# Design review: a nanobody against a Clostridiales ATPase

The target is an ATPase from a Clostridiales bacterium, possibly a single domain of it.

Target sequence: MKVRKRNGSIQAFSIDKIRLTLECISDDLNQPLTGSDLSLLTEEIERKVIQTGKSIIDSAEIKKIVVEVLEKLGFKRIAKAYDEFDKSKY

Starting nanobody (VHH): EVQLQASGGGLVQAGGSLRLSCAASRSIFSRADNGWYRQAPGKQRELVASITIDGSTNYPDSVKGRFAISRDNAENTVYLQMNSLKPEDTAVYYCNTEMDYEHEFWGQGTQVTVSS

All structures and outcomes here are computed predictions, untested by experiment. Numbering runs sequentially along each chain, without an antibody scheme. Target residues are always labelled as such; all others belong to the binder.

The site combines a helical face with neighbouring strands and loops. In CDR1, Ile28 and Phe29 lie against the helix around target Cys24, Arg26 pairs with target Asp27 and Asp28, and Asp33 pairs with target Lys17. In CDR3, Glu98 and Glu102 form salt bridges with target Lys5 and Arg6, Asp100 hydrogen-bonds to target Thr21 and Tyr82, and Tyr101 sits in a pocket lined partly by target Val3, Phe13 and Ile62. His103 and Phe105 meet target Phe85.

## Candidate 1: p.Ile28Val and p.Asp100Tyr

With p.Ile28Val and p.Asp100Tyr, predicted binding weakens. The binder cannot be placed reliably, so its new contacts are unknown. Asp100 fits against target Lys17, Ile18 and Thr21, where a tyrosine ring may be too bulky, while valine shortens a side chain resting on the helix. The starting design stays.

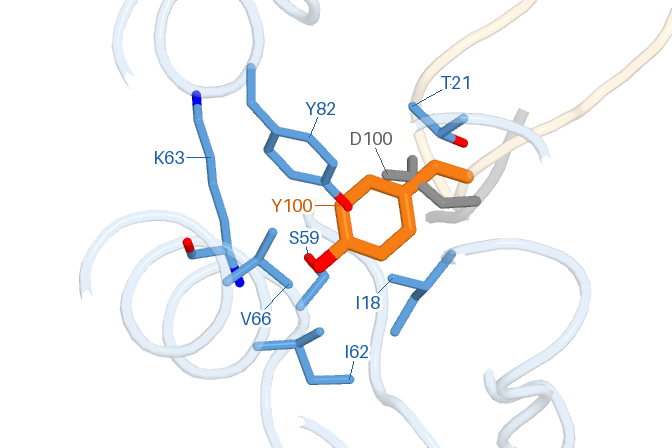
Shown near target Ile18, Thr21 and Tyr82 is p.Asp100Tyr, with the old side chain gray, the new one orange and target residues blue. Only one of the repeated predictions is pictured each time, with dashes for its possible hydrogen bonds; a bond that most other predictions lack is treated as absent in the text.

## Candidate 2: p.Ala32Gly and p.Glu104Asp

In silico, p.Ala32Gly with p.Glu104Asp should lower affinity for the target. No dependable binding arrangement emerges. Ala32 and Glu104 only graze target Leu20 and Asp86, respectively, so the old contacts do not explain the loss. Glycine might loosen CDR1.

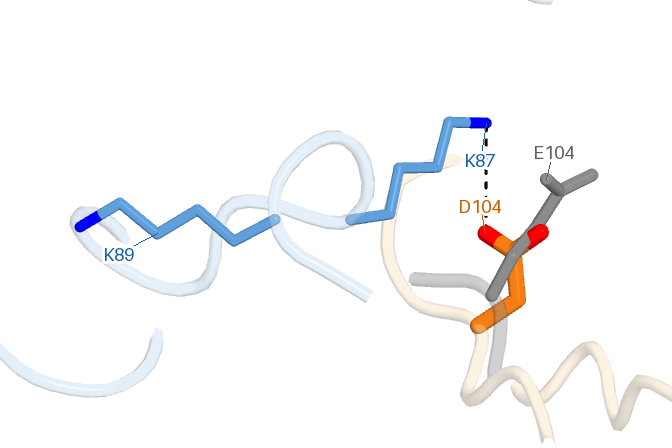
The p.Glu104Asp change near target Lys87 and Lys89.

## Candidate 3: p.Ile28Leu and p.Phe105His

Against the target, the variant with p.Ile28Leu and p.Phe105His is predicted to match the starting design. Leu28 gives up most of isoleucine's helix contact, but Arg26 and Arg31 settle against target Cys24 and Leu20, perhaps compensating. His105 keeps a ring beside target Phe85. Neither change is kept.

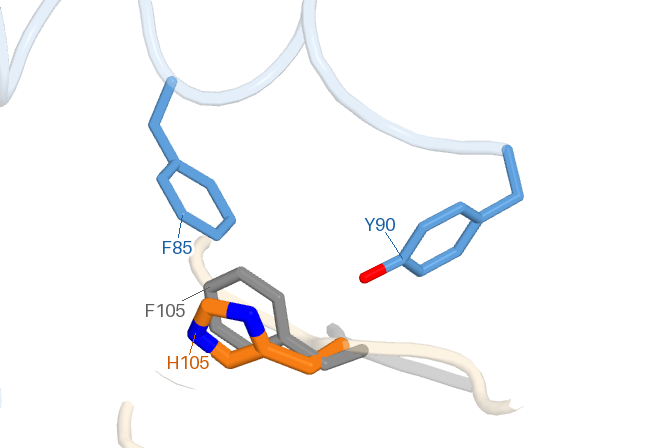
The p.Phe105His change with target Phe85 and Tyr90.

## Candidate 4: p.Tyr101Arg and p.Phe105Tyr

With p.Tyr101Arg and p.Phe105Tyr, modelled binding holds steady. Arg101 trades tyrosine's pocket contacts and hydrogen bonds for contact with target Ser59, while Tyr105 still meets target Phe85. The pocket may be dispensable, or gains such as a salt bridge from Arg31 to target Asp16 may offset its loss. The starting design remains.

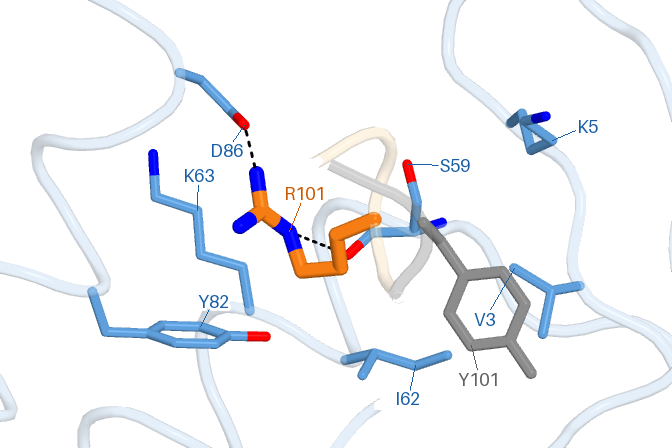
The p.Tyr101Arg change among target Val3, Lys5, Ser59 and Ile62.

## Candidate 5: p.Arg26Asn and p.Glu102Lys

In silico, p.Arg26Asn with p.Glu102Lys should reduce affinity. The resulting complex is too uncertain to read. Asparagine lacks the charge that pairs with target Asp27 and Asp28, and lysine could repel target Arg6, so either change might be responsible.

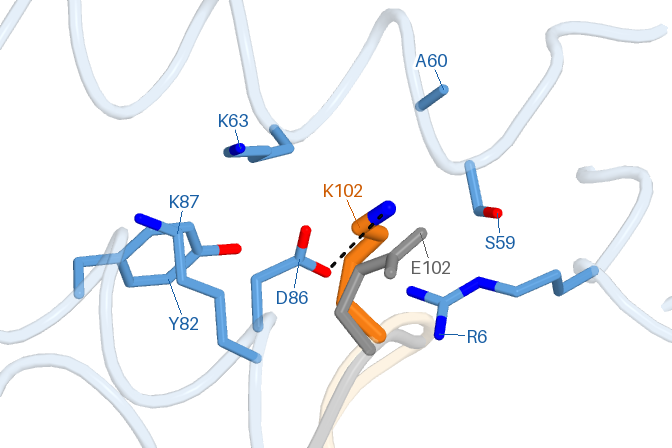
The p.Glu102Lys change near target Arg6, Ser59 and Lys63.

## Candidate 6: p.Glu98Arg and p.Asp100Tyr

The variant with p.Glu98Arg and p.Asp100Tyr is predicted to perform far worse than the starting design. It finds no convincing position on the target. Arginine reverses the charge facing target Lys5, and tyrosine again replaces a small, closely surrounded acid. Repulsion and crowding are both plausible.

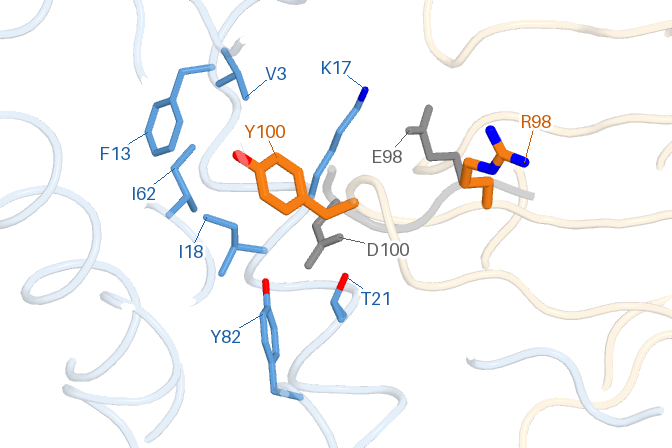
The p.Asp100Tyr and p.Glu98Arg changes with target Lys17, Ile18, Thr21 and Tyr82.

## Candidate 7: p.Asp100Trp and p.Glu102Ala

With p.Asp100Trp and p.Glu102Ala, predicted binding weakens sharply. Again, the binder's placement is unresolved. Alanine cannot reproduce glutamate's bonds to target Arg6 and Ser59. Every aromatic replacement of Asp100 has accompanied a loss, suggesting limited room there, though none is tested alone.

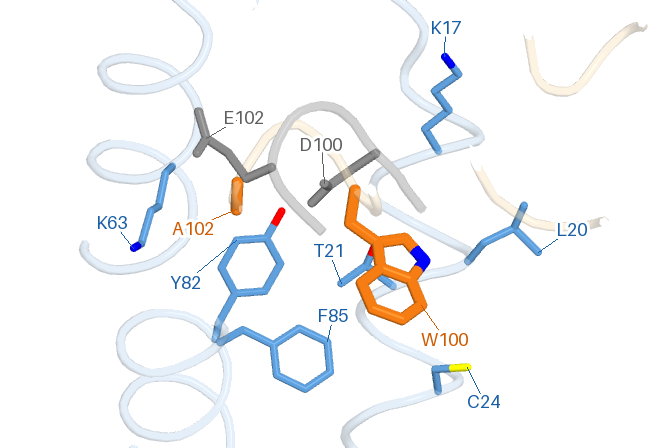
The p.Asp100Trp and p.Glu102Ala changes with target Lys17, Thr21, Lys63 and Tyr82.

## Candidate 8: p.Thr52Trp and p.Tyr101Trp

In silico, p.Thr52Trp with p.Tyr101Trp should raise affinity substantially. In CDR2, Thr52 makes no lasting contact, whereas the larger Trp52 reaches target Gln11. Trp101 stays in the pocket, adds contact with target Ile18, and hydrogen-bonds to target Gln11 instead of the backbone of target Ala12 and Ser14. Either broad ring could help by burying more surface. Both carry forward in the best design so far.

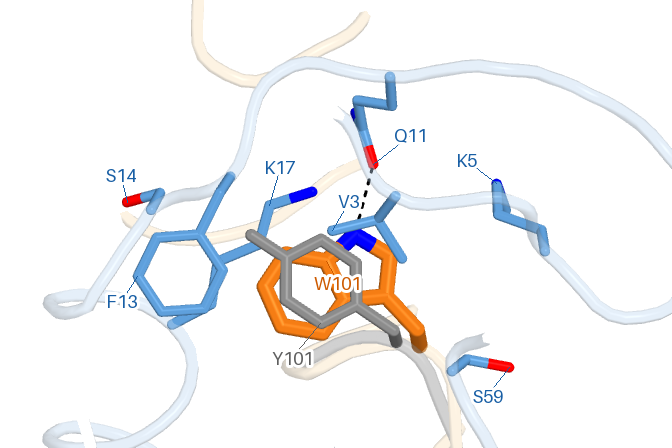
The p.Tyr101Trp change among target Val3, Gln11, Phe13 and Lys17.

## Candidate 9: p.His103Asn and p.Glu104Ile

Against the target, the variant with p.His103Asn and p.Glu104Ile is expected to fare far worse than the best design so far. Asn103 still touches target Thr21 and Phe85 but loses histidine's packing against target Tyr82 and its hydrogen bond to that residue's backbone. Position 104 is peripheral before and after, making the lost histidine the likelier cause.

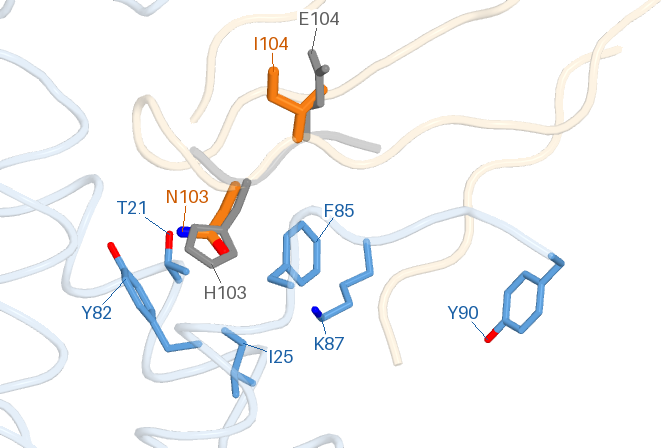
The p.His103Asn and p.Glu104Ile changes near target Thr21, Tyr82 and Phe85.

## Candidate 10: p.Trp101Pro and p.Phe105Leu

With p.Trp101Pro and p.Phe105Leu, computed binding is about unchanged. Pro101 abandons most of the pocket, touching only target Lys5 and Ser59, and Asp33 and Trp52 lose contacts with target Gln11. Leu105 preserves hydrophobic contact with target Phe85. The contacts do not explain why so much loss is tolerated. Neither change is adopted.

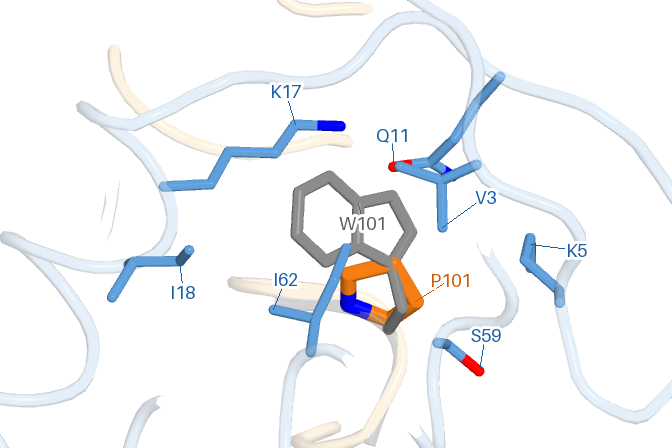
The p.Trp101Pro change with target Lys5, Gln11, Ile18 and Ser59.

## Candidate 11: p.Trp52Lys and p.Phe105Gly

In silico, p.Trp52Lys with p.Phe105Gly should lower affinity greatly. The old rings rest on target Gln11 and Phe85, and neither replacement holds a steady contact. The binder shifts, with Val2 and Arg26 leaving target Cys24. Removing two separate supports at once probably unsettles the interface.

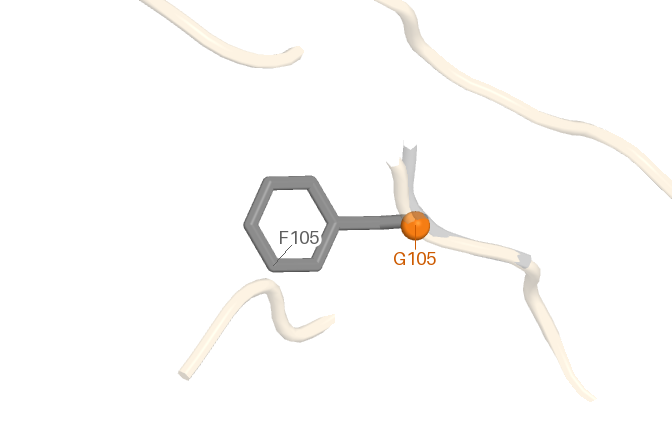
The p.Phe105Gly change, with the old binder overlaid on the new pose and no target residue near enough to draw.

## Candidate 12: p.Ile53Thr and p.Glu102Ser

The variant with p.Ile53Thr and p.Glu102Ser is predicted to outperform the best design so far. Thr53 retains little contact with target Lys17. Ser102 gives up bonds to target Arg6, Ser59 and Ala60, keeping only contact with target Lys63. Elsewhere, Asp33 gains a salt bridge to target Lys5, and the Trp101 backbone bonds to target Arg6. The smaller side chains may let their neighbours settle better. Both changes are kept.

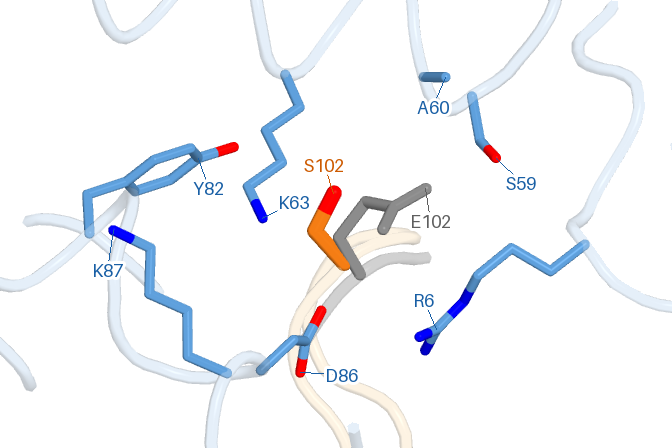
The p.Glu102Ser change near target Arg6, Ser59 and Lys63.

## Candidate 13: p.Phe29Val and p.Thr57Leu

With p.Phe29Val and p.Thr57Leu, predicted binding improves. In this background, neither position 29 in CDR1 nor position 57 in CDR2 touches the target consistently, before or after. Arg26 gains packing against target Asp27, but the contacts offer little explanation, and the effect may be indirect. Both changes carry forward.

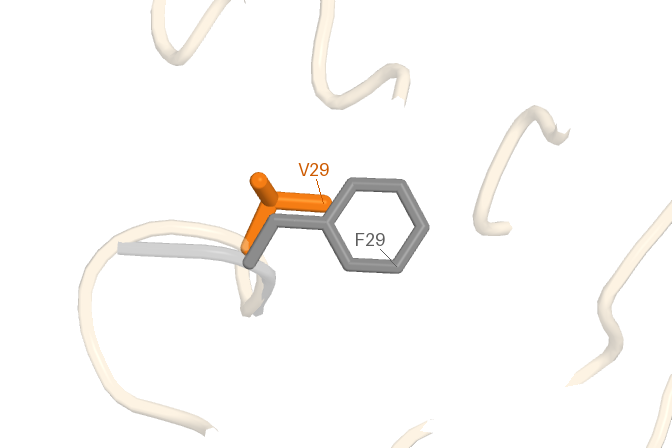
The p.Phe29Val change, with no target residue within drawing range.

## Candidate 14: p.Arg26Tyr and p.Glu98Tyr

In silico, p.Arg26Tyr with p.Glu98Tyr should cut affinity sharply. Salt bridges from Arg26 to target Asp27 and from Glu98 to target Lys5 and Arg6 disappear. The tyrosines hydrogen-bond to target Asp28 and the backbone of target Asn7, but these neutral contacts apparently cannot replace the charge pairing.

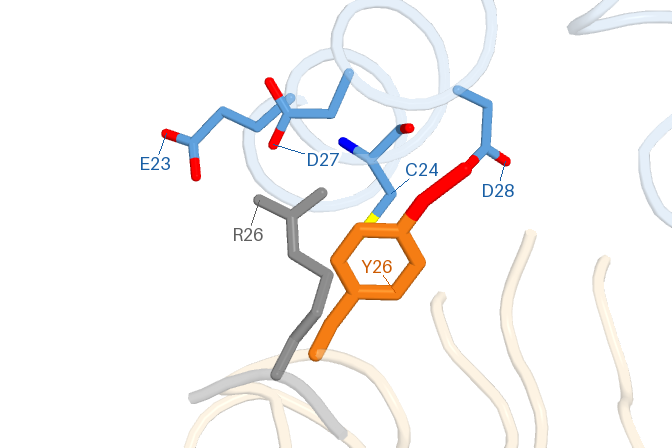
The p.Arg26Tyr change beside target Glu23, Cys24, Asp27 and Asp28.

## Candidate 15: p.Trp52Thr and p.Glu98Asp

Against the target, the variant with p.Trp52Thr and p.Glu98Asp is modelled as far worse than the best design so far. Trp52 covers target Ser9 and Gln11, while threonine merely brushes the latter. Asp98 keeps the salt bridge to target Lys5 but misses target Arg6, suggesting that reach matters alongside charge. The two effects cannot be separated.

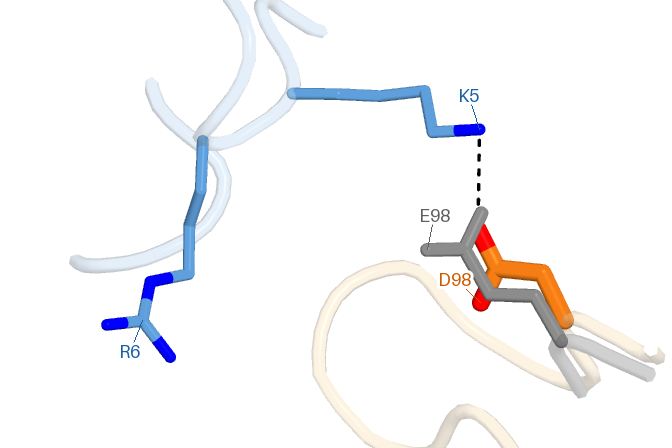
The p.Glu98Asp change with target Lys5 and Arg6.

## Candidate 16: p.Asp33Asn and p.Ser102Gly

With p.Asp33Asn and p.Ser102Gly, expected binding falls steeply. Asp33 pairs with target Lys5 and Lys17, whereas neutral asparagine only hydrogen-bonds to the latter. Gly102 leaves target Lys63, and Glu98 and Trp101 lose their bonds to target Arg6. Lost charge and a more flexible CDR3 could both contribute.

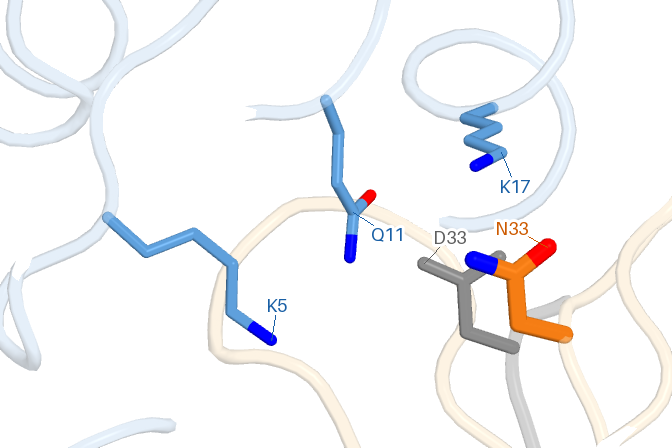
The p.Asp33Asn change among target Lys5, Gln11 and Lys17.

## Candidate 17: p.Ile28Val and p.His103Leu

In silico, p.Ile28Val with p.His103Leu should lower affinity substantially. Val28 maintains contact with target Leu20. Leu103 reaches target Ile25 but, like asparagine earlier, loses both interactions with target Tyr82. Ser102 picks up that residue without rescuing the design, which suggests that histidine's combination of ring and hydrogen bonding matters.

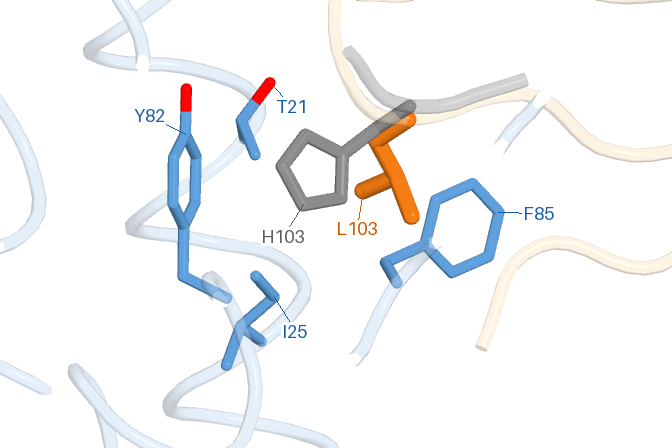
The p.His103Leu change with target Thr21, Ile25, Tyr82 and Phe85.

## Candidate 18: p.Trp52Arg and p.Thr53Leu

The variant with p.Trp52Arg and p.Thr53Leu is predicted to perform worse than the best design so far. Arg52 only skims the strand that tryptophan covers, and Asp33 loses its salt bridge to target Lys5. Leu53 restores packing against target Lys17, apparently without making up the difference. A positive charge may also suit this basic patch poorly.

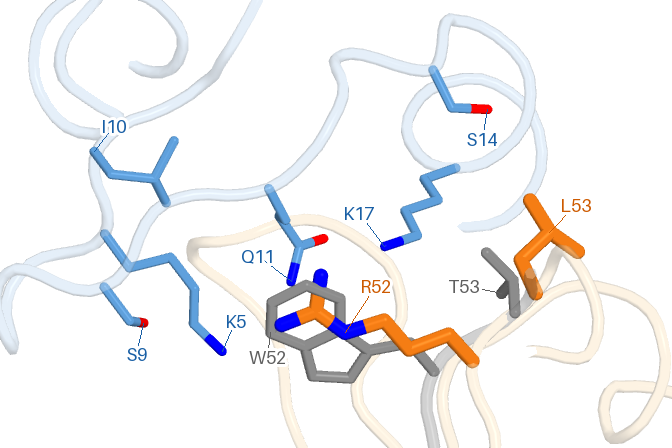
The p.Trp52Arg and p.Thr53Leu changes near target Ser9, Ile10, Gln11 and Lys17.

## Candidate 19: p.Ile28Met and p.Met99Tyr

With p.Ile28Met and p.Met99Tyr, modelled binding weakens. Both positions keep their partners: target Leu20 for Met28, and target Leu20, Thr21 and Cys24 for Tyr99. However, Arg31 loses its salt bridge to target Asp16, and Arg26 and Asp100 lose some packing. The new shapes may displace neighbours along the helix. Neither change is kept.

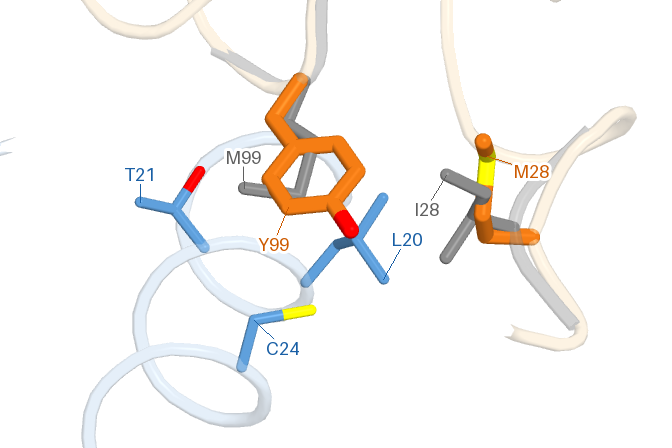
The p.Met99Tyr and p.Ile28Met changes beside target Leu20, Thr21 and Cys24.

## The final design

Candidate 13 is the best overall, predicted to bind far better than the start, with a confidently modelled interface. It carries p.Phe29Val, p.Thr52Trp, p.Ile53Thr, p.Thr57Leu, p.Tyr101Trp and p.Glu102Ser.

Final sequence: EVQLQASGGGLVQAGGSLRLSCAASRSIVSRADNGWYRQAPGKQRELVASIWTDGSLNYPDSVKGRFAISRDNAENTVYLQMNSLKPEDTAVYYCNTEMDWSHEFWGQGTQVTVSS

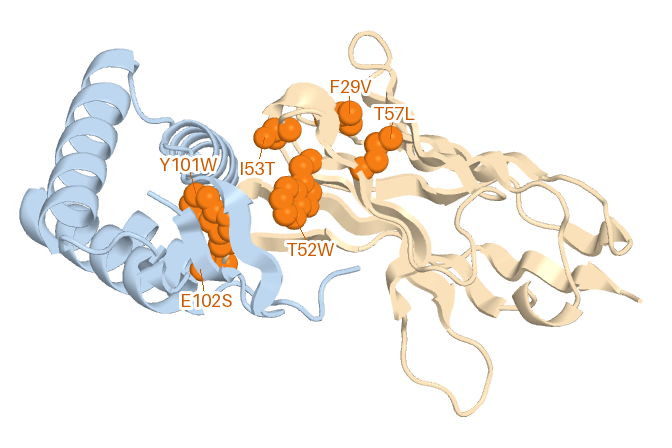
The whole final complex, with the target pale blue, the binder pale orange and side chains that differ from the start as orange spheres.

## What this target wants from a binder

Because every candidate pairs two changes, preferences at single positions are inferences.

The predictions favor matched charges: Asp33 and Glu98 facing target Lys5, Arg6 and Lys17, and Arg26 facing target Asp27. They also favor a broad aromatic at position 52, where tryptophan covers target Ser9 and Gln11. Around target Thr21 and Tyr82, they prefer compact Asp100 and the hydrogen-bonding ring of His103, with hydrophobic Ile28 and Met99 against target Leu20.

Other positions allow more freedom. Position 105 accepts rings or leucine that reach target Phe85. Position 101 makes extensive contacts as tryptophan, yet tolerates arginine and proline in the pairs tried. Position 102 can give up its salt bridge when it becomes serine, although lysine, alanine and glycine each appear in poorer candidates.

The predictions argue against neutralizing Arg26 or Asp33, shortening Glu98 or altering its charge, putting an aromatic at position 100, replacing Trp52 or His103, and introducing glycine into the binding loops.